# Replacements in an antibody Fv against a Caballeronia host attachment protein

The target was a host attachment protein from unclassified Caballeronia.

Target sequence: MTAITWVLAADGRRARIFETRGLALDLQQVEDIRNPALQAADSIDKGRDSFAKALASFLEESRLRHRFDRLRLAVEPEFLGALRERLSSETLKLVYEARSNEVSNVNVQDARR

Starting heavy and light chains, each numbered sequentially: VH: EVQLVESGGGLVQPGGSLRLSCAASGFDFDDYRMHWVRQAPGKGLEWVASIFPILDKISYADSVKGRFTISADTSKNTAYLQMNSLRAEDTAVYYCARSDHLLMDYWGQGTLVTVSS VL: DIQMTQSPSSLSASVGDRVTITCRASQSIYHSLAWYQQKPGKAPKLLIYSASSLQSGVPSRFSGSRSGTDFTLTISSLQPEDFATYYCQQYYDTPLTFGQGTKVEIK

This is the structural model for those sequences.
């Protein structure tokens, strides 16, 4: 069975998930999630924190449903800390290219298209 | 303490409509997915619909798609099931359930919907 | 849709007996299977998730296992409060589907 890789491209406003299988190099978008809290004029910080919690929960659900074998985080640096804090230890074990230095090389803008 | 209380069940004629409510308390409503699961008299469990309110992610069973609408009001900690074009086979006890990552760990006590002429 | 075939449909047992209930998925669902207990007039209660993980507050006499697409719920020593109907449920894919149920009755 070919490993399923998910690439999460996200910031505090939007998360898109792209999927590829081991031999297929083309990424196919499988999720596009907008932060509904930032559609209101209220607190930006609360909206980003609640979005990080919701995304972590969605990823854990997806792990339990065996939707991916590996996870790559292409996440805006300011949001990455909030997200990583909320990921389950089991989800973190599947994170592939790490959690730290994706700032300048993260293709968030391209993946957001 | 986690509580889910369903309401809105009753007797309705075929083709009619009902709106079910599931009032939630004792947990942060934004963190969980809500489900409706039904059980026809003397029968097994059938999943109906799910919503993850904070992400607005919704899914339906094929048997209700186009007729039922799940929604949530996070400010009221309440999930809803709007049931339109009701049929006799929709007769069931309707449970709402909370899930922690699709694991339905808390359920309400159910509300009976009877669709009969 | 993923069909869950549960057996037996009913069984009779005595307090202290070892009880085994099986559930077969129509396709691979990996470990995405839960077991529920339901008593008459009550809502279902989650017992097991991820095929073999025990939900908090559930007695250790309950256990779950998996072999391929075959899943088993075991009650090692049946207690009076365990007489109920048991359902398996897959959450690998939508629609979420349940087995038909197994009624465990007192002998």
């Amino acid at each position: 069975m070919t490993a399923i890789t998910w690439v999460l491209a996200a910031d505090g406003r939007r998360a898109r998930i792209f999927e590829t299988r081991g031999l297929a190099l083309d990424l196919q978008q499988v999720e596009d999630i907008r932060n509904p809290a930032l559609q209101a004029a209220d607190s930006i910080d609360k909206g980003r924190d609640s979005f990080a919690k919701a995304l972590a929960s969605f990823l854990e659900e997806s792990r339990l449903r065996h939707r991916f074998d590996r996870l790559r985080l292409a996440v805006e640096p300011e949001f990455l800390g909030a997200l990583r804090e909320r990921l389950s230890s089991e989800t973190l074990k599947l994170v592939y290219e790490a959690r730290s230095n994706e700032v300048s090389n993260v293709n968030v803008q391209d993946a957001r298209r | 303490e986690v509580q889910l209380v369903e309401s809105g069940g009753g007797l309705v004629q075929p083709g009619g409509s009902l709106r079910l409510s599931c009032a939630a308390s004792g947990f942060d409503f934004d963190d969980y997915r809500m489900h409706w699961v039904r059980q026809a008299p003397g029968k097994g469990l059938e999943w109906v619909a799910s919503i993850f309110p904070i992400l607005d992610k919704i899914s339906y069973a094929d048997s209700v798609k186009g007729r039922f609408t799940i929604s949530a009001d996070t400010s009221k900690n309440t999930a809803y099931l709007q049931m339109n074009s009701l049929r006799a086979e929709d007769t069931a006890v309707y449970y709402c359930a909370r899930s922690d990552h699709l694991l339905m760990d808390y359920w309400g006590q159910g509300t009976l919907v009877t669709v009969s002429s | 849709d993923i069909q869950m075939t549960q057996s037996p449909s009913s069984l009779s047992a005595s307090v202290g007996d070892r009880v085994t209930i099986t559930c077969r998925a129509s396709q691979s669902i990996y470990h995405s299977l839960a077991w529920y207990q339901q008593k008459p007039g009550k809502a279902p209660k989650l017992l097991i998730y991820s095929a073999s993980s025990l939900q908090s507050g559930v007695p250790s006499r309950f256990s779950g296992s998996r072999s391929g697409t075959d899943f088993t719920l075991t009650i090692s020593s049946l207690q009076p409060e365990d007489f109920a109907t048991y359902y398996c449920q897959q959450y690998y894919d939508t629609p979420l589907t349940f087995g038909q149920g197994t009624k465990v009755e007192i002998k």

All structures and binding outcomes here came from computed models of the complex, not from measurement.

## Trial 1: light P95->L/L96->Y

Light P95->L/L96->Y improved predicted affinity over the starting design, and both replacements were carried forward. Neither original CDR-L3 residue had touched the target consistently. Light L95 still did not, but light Y96 formed a hydrogen bond to target R65, which leucine's side chain cannot do. That bond was a plausible source of the gain, although the replacements were not tested separately.

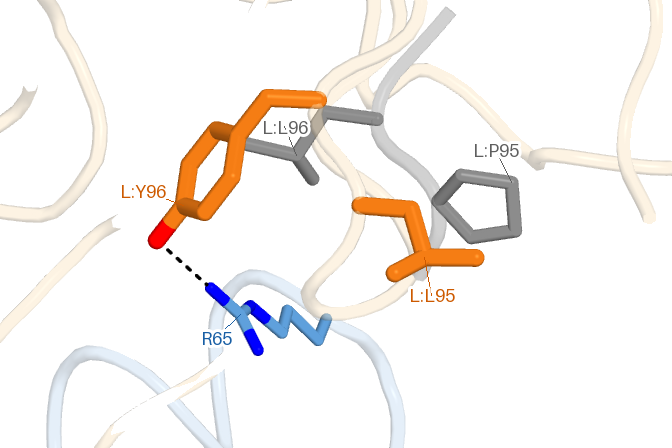
Light P95->L/L96->Y near target R65, with old side chains in gray, new ones in orange and target residues in blue. The close-ups each come from a single predicted structure, whose polar contacts are dashed; the discussion ignores those that don't recur across predictions.

## Trial 2: heavy H101->N/light S32->R

For heavy H101->N/light S32->R, the predicted binding verdict was strongly unfavorable. Heavy H101 in CDR-H3 had rested against target E60, and light S32 in CDR-L1 had hydrogen-bonded to the backbone of target L64. The variant could not be placed reliably on the target, so its contacts and the share of each replacement remained unknown.

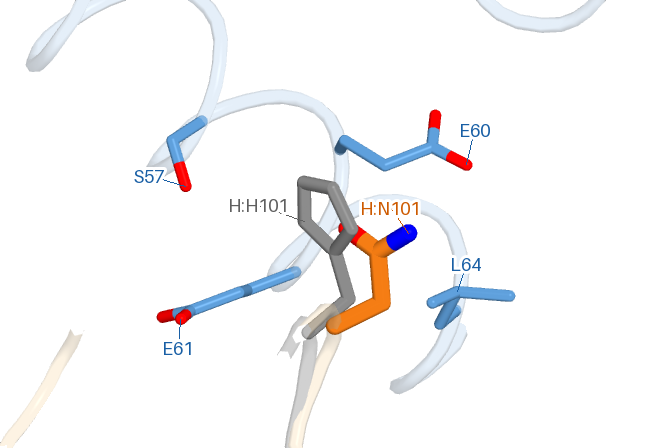
Heavy H101->N with target S57, E60, E61 and L64.

## Trial 3: heavy L102->Q

Against the best design so far, heavy L102->Q sharply lowered predicted affinity. This CDR-H3 leucine had lain against target E61 and R65, one helical turn apart, and glutamine yielded no dependable binding geometry. Both target residues have hydrocarbon stems beneath their charged tips, which probably suited a nonpolar partner.

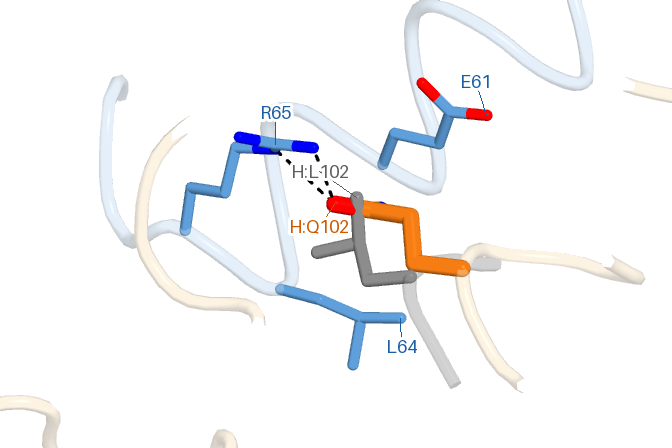
Heavy L102->Q with target E61, L64 and R65.

## Trial 4: light H31->D

Light H31->D brought an improvement in predicted affinity and was kept. The CDR-L1 histidine had only grazed H66, in a target loop, whereas aspartate hydrogen-bonded to it. A carboxylate is a good acceptor for a histidine NH, which may explain the gain. Heavy H101 also came to rest against target S57.

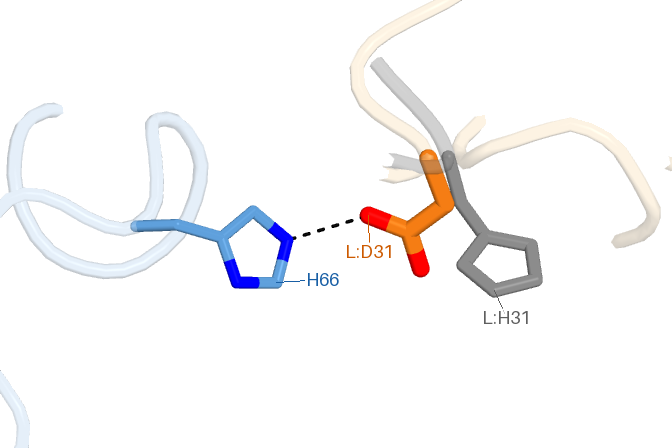
Light H31->D beside target H66.

## Trial 5: heavy F52->W

The modelled verdict on heavy F52->W was neutral, and phenylalanine stayed. In CDR-H2 it covered target A54 and S57, and the larger tryptophan also reached target F58 and E61. However, heavy R33 lost its close fit against target E61, and heavy H101 its fit against target S57. The gains and losses seemed to cancel.

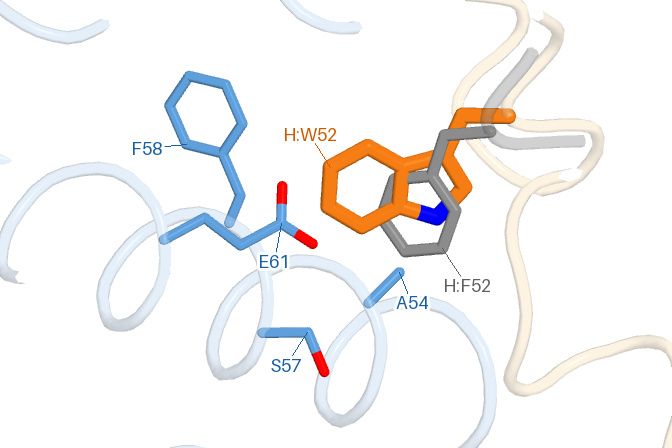
Heavy F52->W with target A54, S57, F58 and E61.

## Trial 6: light D31->N/D93->S

Relative to the best design so far, light D31->N/D93->S lowered predicted affinity. Light N31 lost the hydrogen bond to target H66, and light S93 in CDR-L3 lost a backbone hydrogen bond to target R65. Light Y92 gained a backbone bond to target R65 but let go of target R67. Removing negative charge near these arginines may have hurt, though neither replacement was isolated.

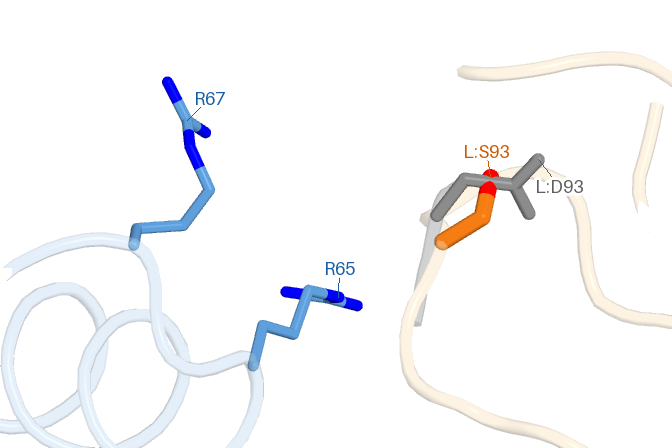
Light D93->S with target R65 and R67.

## Trial 7: light D31->N/T94->I

Predicted affinity declined with light D31->N/T94->I. Asparagine again failed to keep the bond to target H66. In CDR-L3, isoleucine pressed against target R65, which threonine had only brushed, but backbone hydrogen bonds from light Y91 and D93 to that arginine disappeared. The added nonpolar contact apparently did not make up for the lost polar ones.

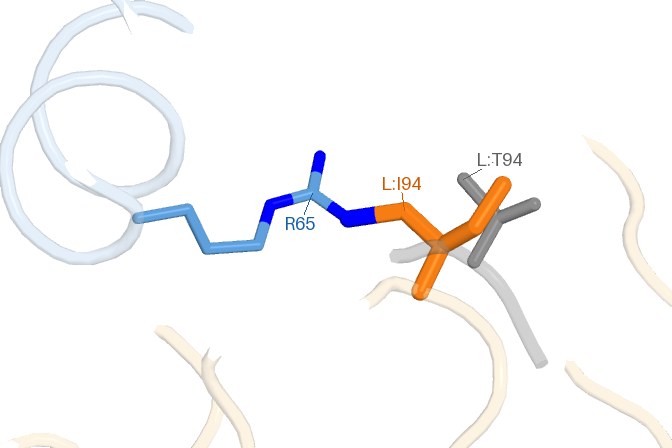
Light T94->I beside target R65.

## Trial 8: heavy L55->W

For heavy L55->W, the computed verdict was unfavorable. The CDR-H2 leucine had occupied a hydrophobic patch formed by target I33, on a strand, and target F51, A54 and F58, on a helix. Tryptophan exchanged target F51 for target L55, while heavy R33, heavy F52 and light Y92 each lost a contact. Its bulk probably disturbed the surrounding fit.

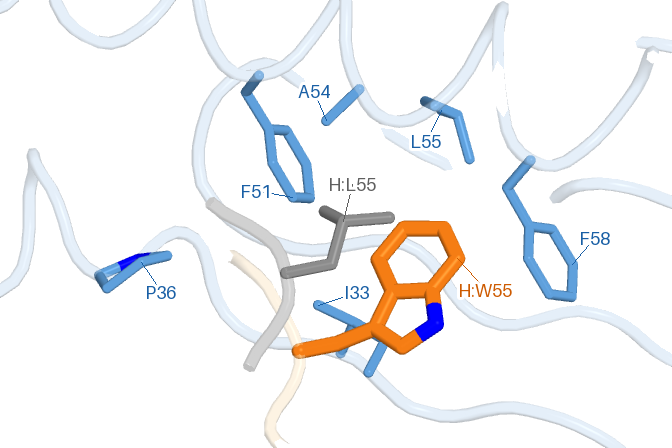
Heavy L55->W with target I33, P36, F51, A54, L55 and F58.

## Trial 9: heavy L102->H

Compared with the best design so far, heavy L102->H greatly reduced predicted affinity. Leucine's fit against target E61 and R65 gave way to a complex too uncertain to interpret. Histidine, like glutamine, is more polar than leucine and differently shaped, which strengthened the case for an aliphatic side chain here.

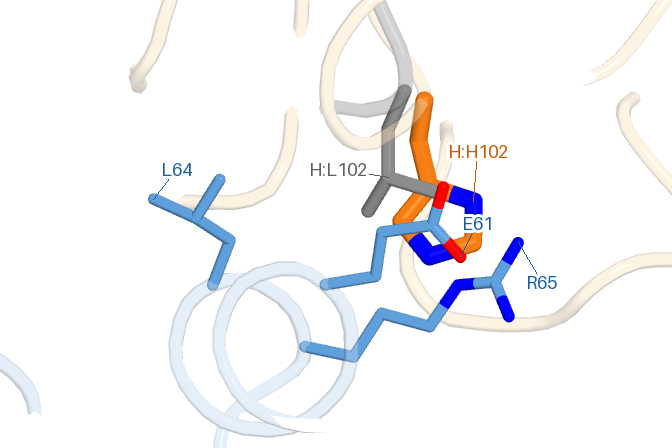
Heavy L102->H laid onto the earlier design's pose, with target E61, L64 and R65.

## Trial 10: light Y30->H

Light Y30->H left predicted affinity about the same and was not adopted. Either ring at this CDR-L1 position lay against target H66, suggesting that the contact did not require tyrosine. Elsewhere, heavy H101 gained a hydrogen bond to target S57, and heavy R33 fitted less closely against target E61.

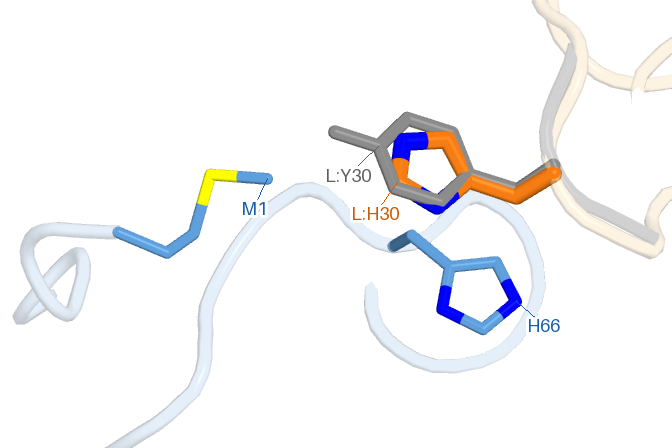
Light Y30->H with target M1 and H66.

## Trial 11: heavy D31->L/K57->Y

The predicted verdict on heavy D31->L/K57->Y was neutral, so neither was kept. In CDR-H1, leucine settled against target K53, which aspartate had only skimmed. In CDR-H2, tyrosine met target F58 but gave up lysine's salt bridge to target E31 and its contact with target I33. Heavy F52 and L55 also lost contacts. The new nonpolar contacts may have offset these losses.

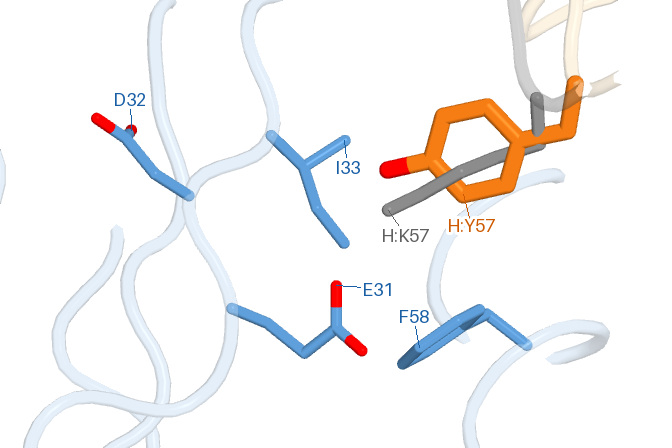
Heavy K57->Y with target E31, D32, I33 and F58.

## Trial 12: heavy K57->L/L102->E

With the best design so far as the baseline, heavy K57->L/L102->E lowered predicted affinity steeply. No trustworthy arrangement of the complex emerged. Heavy L57 could not reproduce the salt bridge to target E31, and heavy E102 would put a negative charge near target E61. The earlier results at heavy 102 made glutamate the likelier cause, but the pair did not establish this.

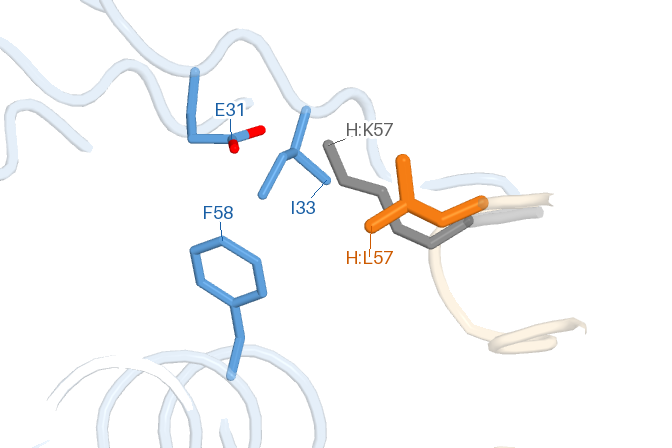
Heavy K57->L laid onto the earlier design's pose, with target E31, I33 and F58.

## Trial 13: heavy R33->Q/light D93->T

Heavy R33->Q/light D93->T produced a decline in predicted affinity. The CDR-H1 arginine had lain along target E61 and formed a salt bridge with it, despite sitting near the like charge of target R65. Glutamine offered only a hydrogen bond to target E61. Light T93 lost the backbone bond to target R65, and light Y92 switched from target R67 to R65, as in trial 6. Either replacement could have been responsible.

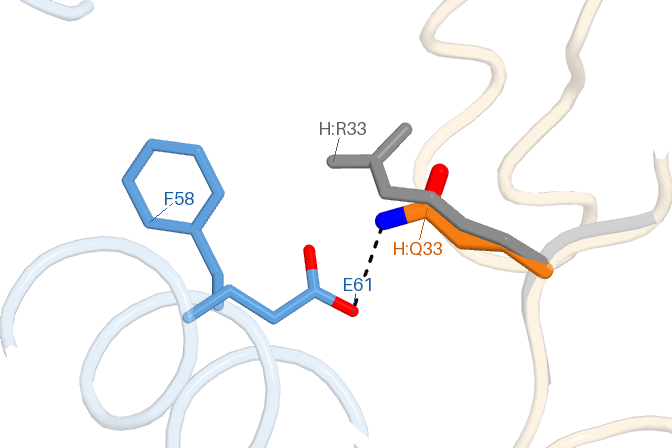
Heavy R33->Q with target F58 and E61.

## Trial 14: light S32->L

For light S32->L, the modelled verdict was strongly favorable, and leucine was carried forward. It traded serine's hydrogen bond to the backbone of target L64 for a close fit against target R65, probably along the arginine's hydrocarbon stem.

The heavy chain's contacts changed too. Heavy R33 gained hydrogen bonds to the side chain and backbone of target S57, and no longer sat close to target R65. Heavy H101 moved from target S57 and E60 to L64. The benefit may therefore have come from better seating of both chains.

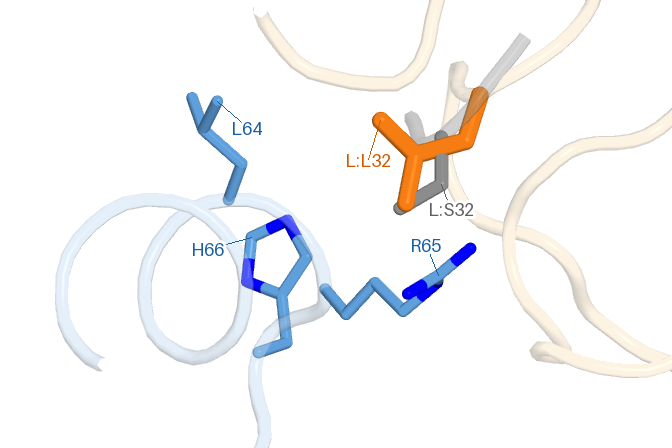
Light S32->L with target L64, R65 and H66.

## Trial 15: light L32->F

Against the best design so far, light L32->F sharply lowered predicted affinity. Where leucine had fitted against target R65, phenylalanine left the binder without a credible placement. Hydrophobicity alone seemed insufficient, perhaps because the rigid ring was too large for the space.

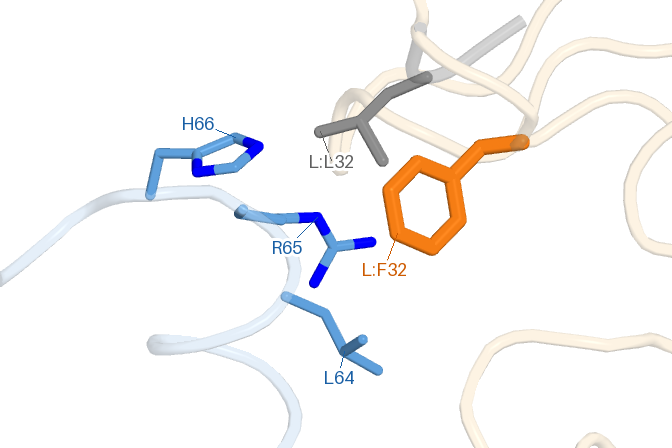
Light L32->F with target L64, R65 and H66.

## Trial 16: light L32->Q

Predicted affinity fell steeply with light L32->Q. Glutamine left target R65 to lie against target L64 and hydrogen-bond to its backbone, as serine had. Heavy R33 lost its bonds to target S57 and again approached target R65. A polar residue here appeared to restore the earlier, less favorable arrangement.

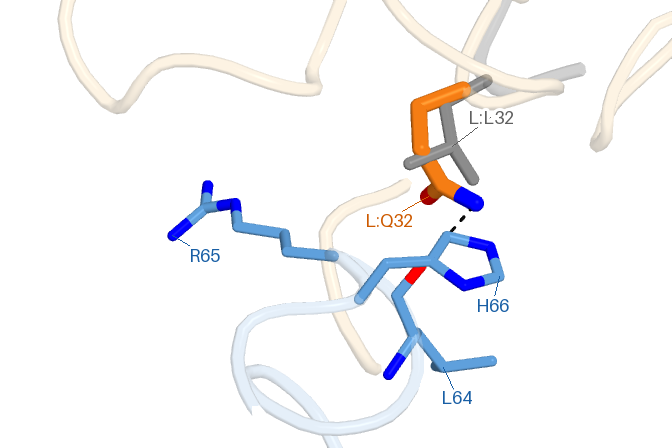
Light L32->Q with target L64, R65 and H66.

## Trial 17: light L32->A/Y96->I

The computed verdict on light L32->A/Y96->I was strongly unfavorable. Alanine only brushed target L64, and isoleucine could not supply tyrosine's hydrogen bond, so both contacts with target R65 were lost together. Heavy R33 also lost its bonds to target S57. A new salt bridge between heavy D28 and target K53 did not compensate.

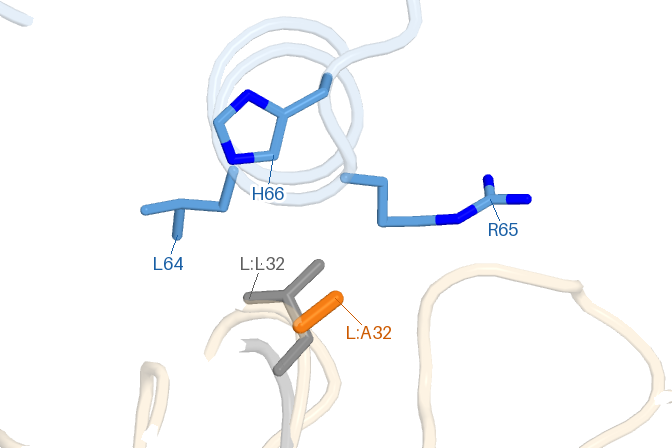
Light L32->A with target L64, R65 and H66.

## The best design overall

The design from trial 14 was the best, with far stronger predicted binding than the start and a confidently modelled interface. It carried light H31->D/S32->L/P95->L/L96->Y and an unchanged heavy chain.

Final sequences: VH: EVQLVESGGGLVQPGGSLRLSCAASGFDFDDYRMHWVRQAPGKGLEWVASIFPILDKISYADSVKGRFTISADTSKNTAYLQMNSLRAEDTAVYYCARSDHLLMDYWGQGTLVTVSS VL: DIQMTQSPSSLSASVGDRVTITCRASQSIYDLLAWYQQKPGKAPKLLIYSASSLQSGVPSRFSGSRSGTDFTLTISSLQPEDFATYYCQQYYDTLYTFGQGTKVEIK

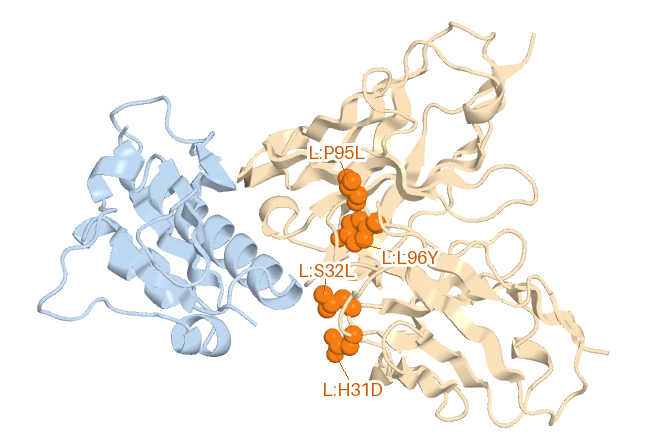
The whole final complex, with the target in pale blue, the binder in pale orange and side chains that differ from the start as orange spheres.

## What this target wants from a binder

The predictions favored a binder that surrounded target R65. Light L32 and heavy L102 supplied medium-sized aliphatic side chains, while light Y96 and the backbones of light Y91 and Y92 supplied hydrogen bonds. Near target H66, either tyrosine or histidine served at light 30. Aspartate was preferred to histidine at light 31, although its hydrogen bond was not evident in the final model.

Further along the helix, the favored design paired heavy R33 with target E61 and S57, and heavy D31 with target K53. Heavy F52, I54 and L55 covered target A54, with the leucine extending to target I33 and F51. Heavy K57 formed a salt bridge with target E31, but this could be lost without a net predicted cost in one paired replacement.

The predictions argued most strongly against polar replacements at heavy 102 and against polar or bulky aromatic residues at light 32. They also disfavored tryptophan at heavy 55 and, less certainly because the replacements came in pairs, removing the charge of heavy R33, light D31 or light D93.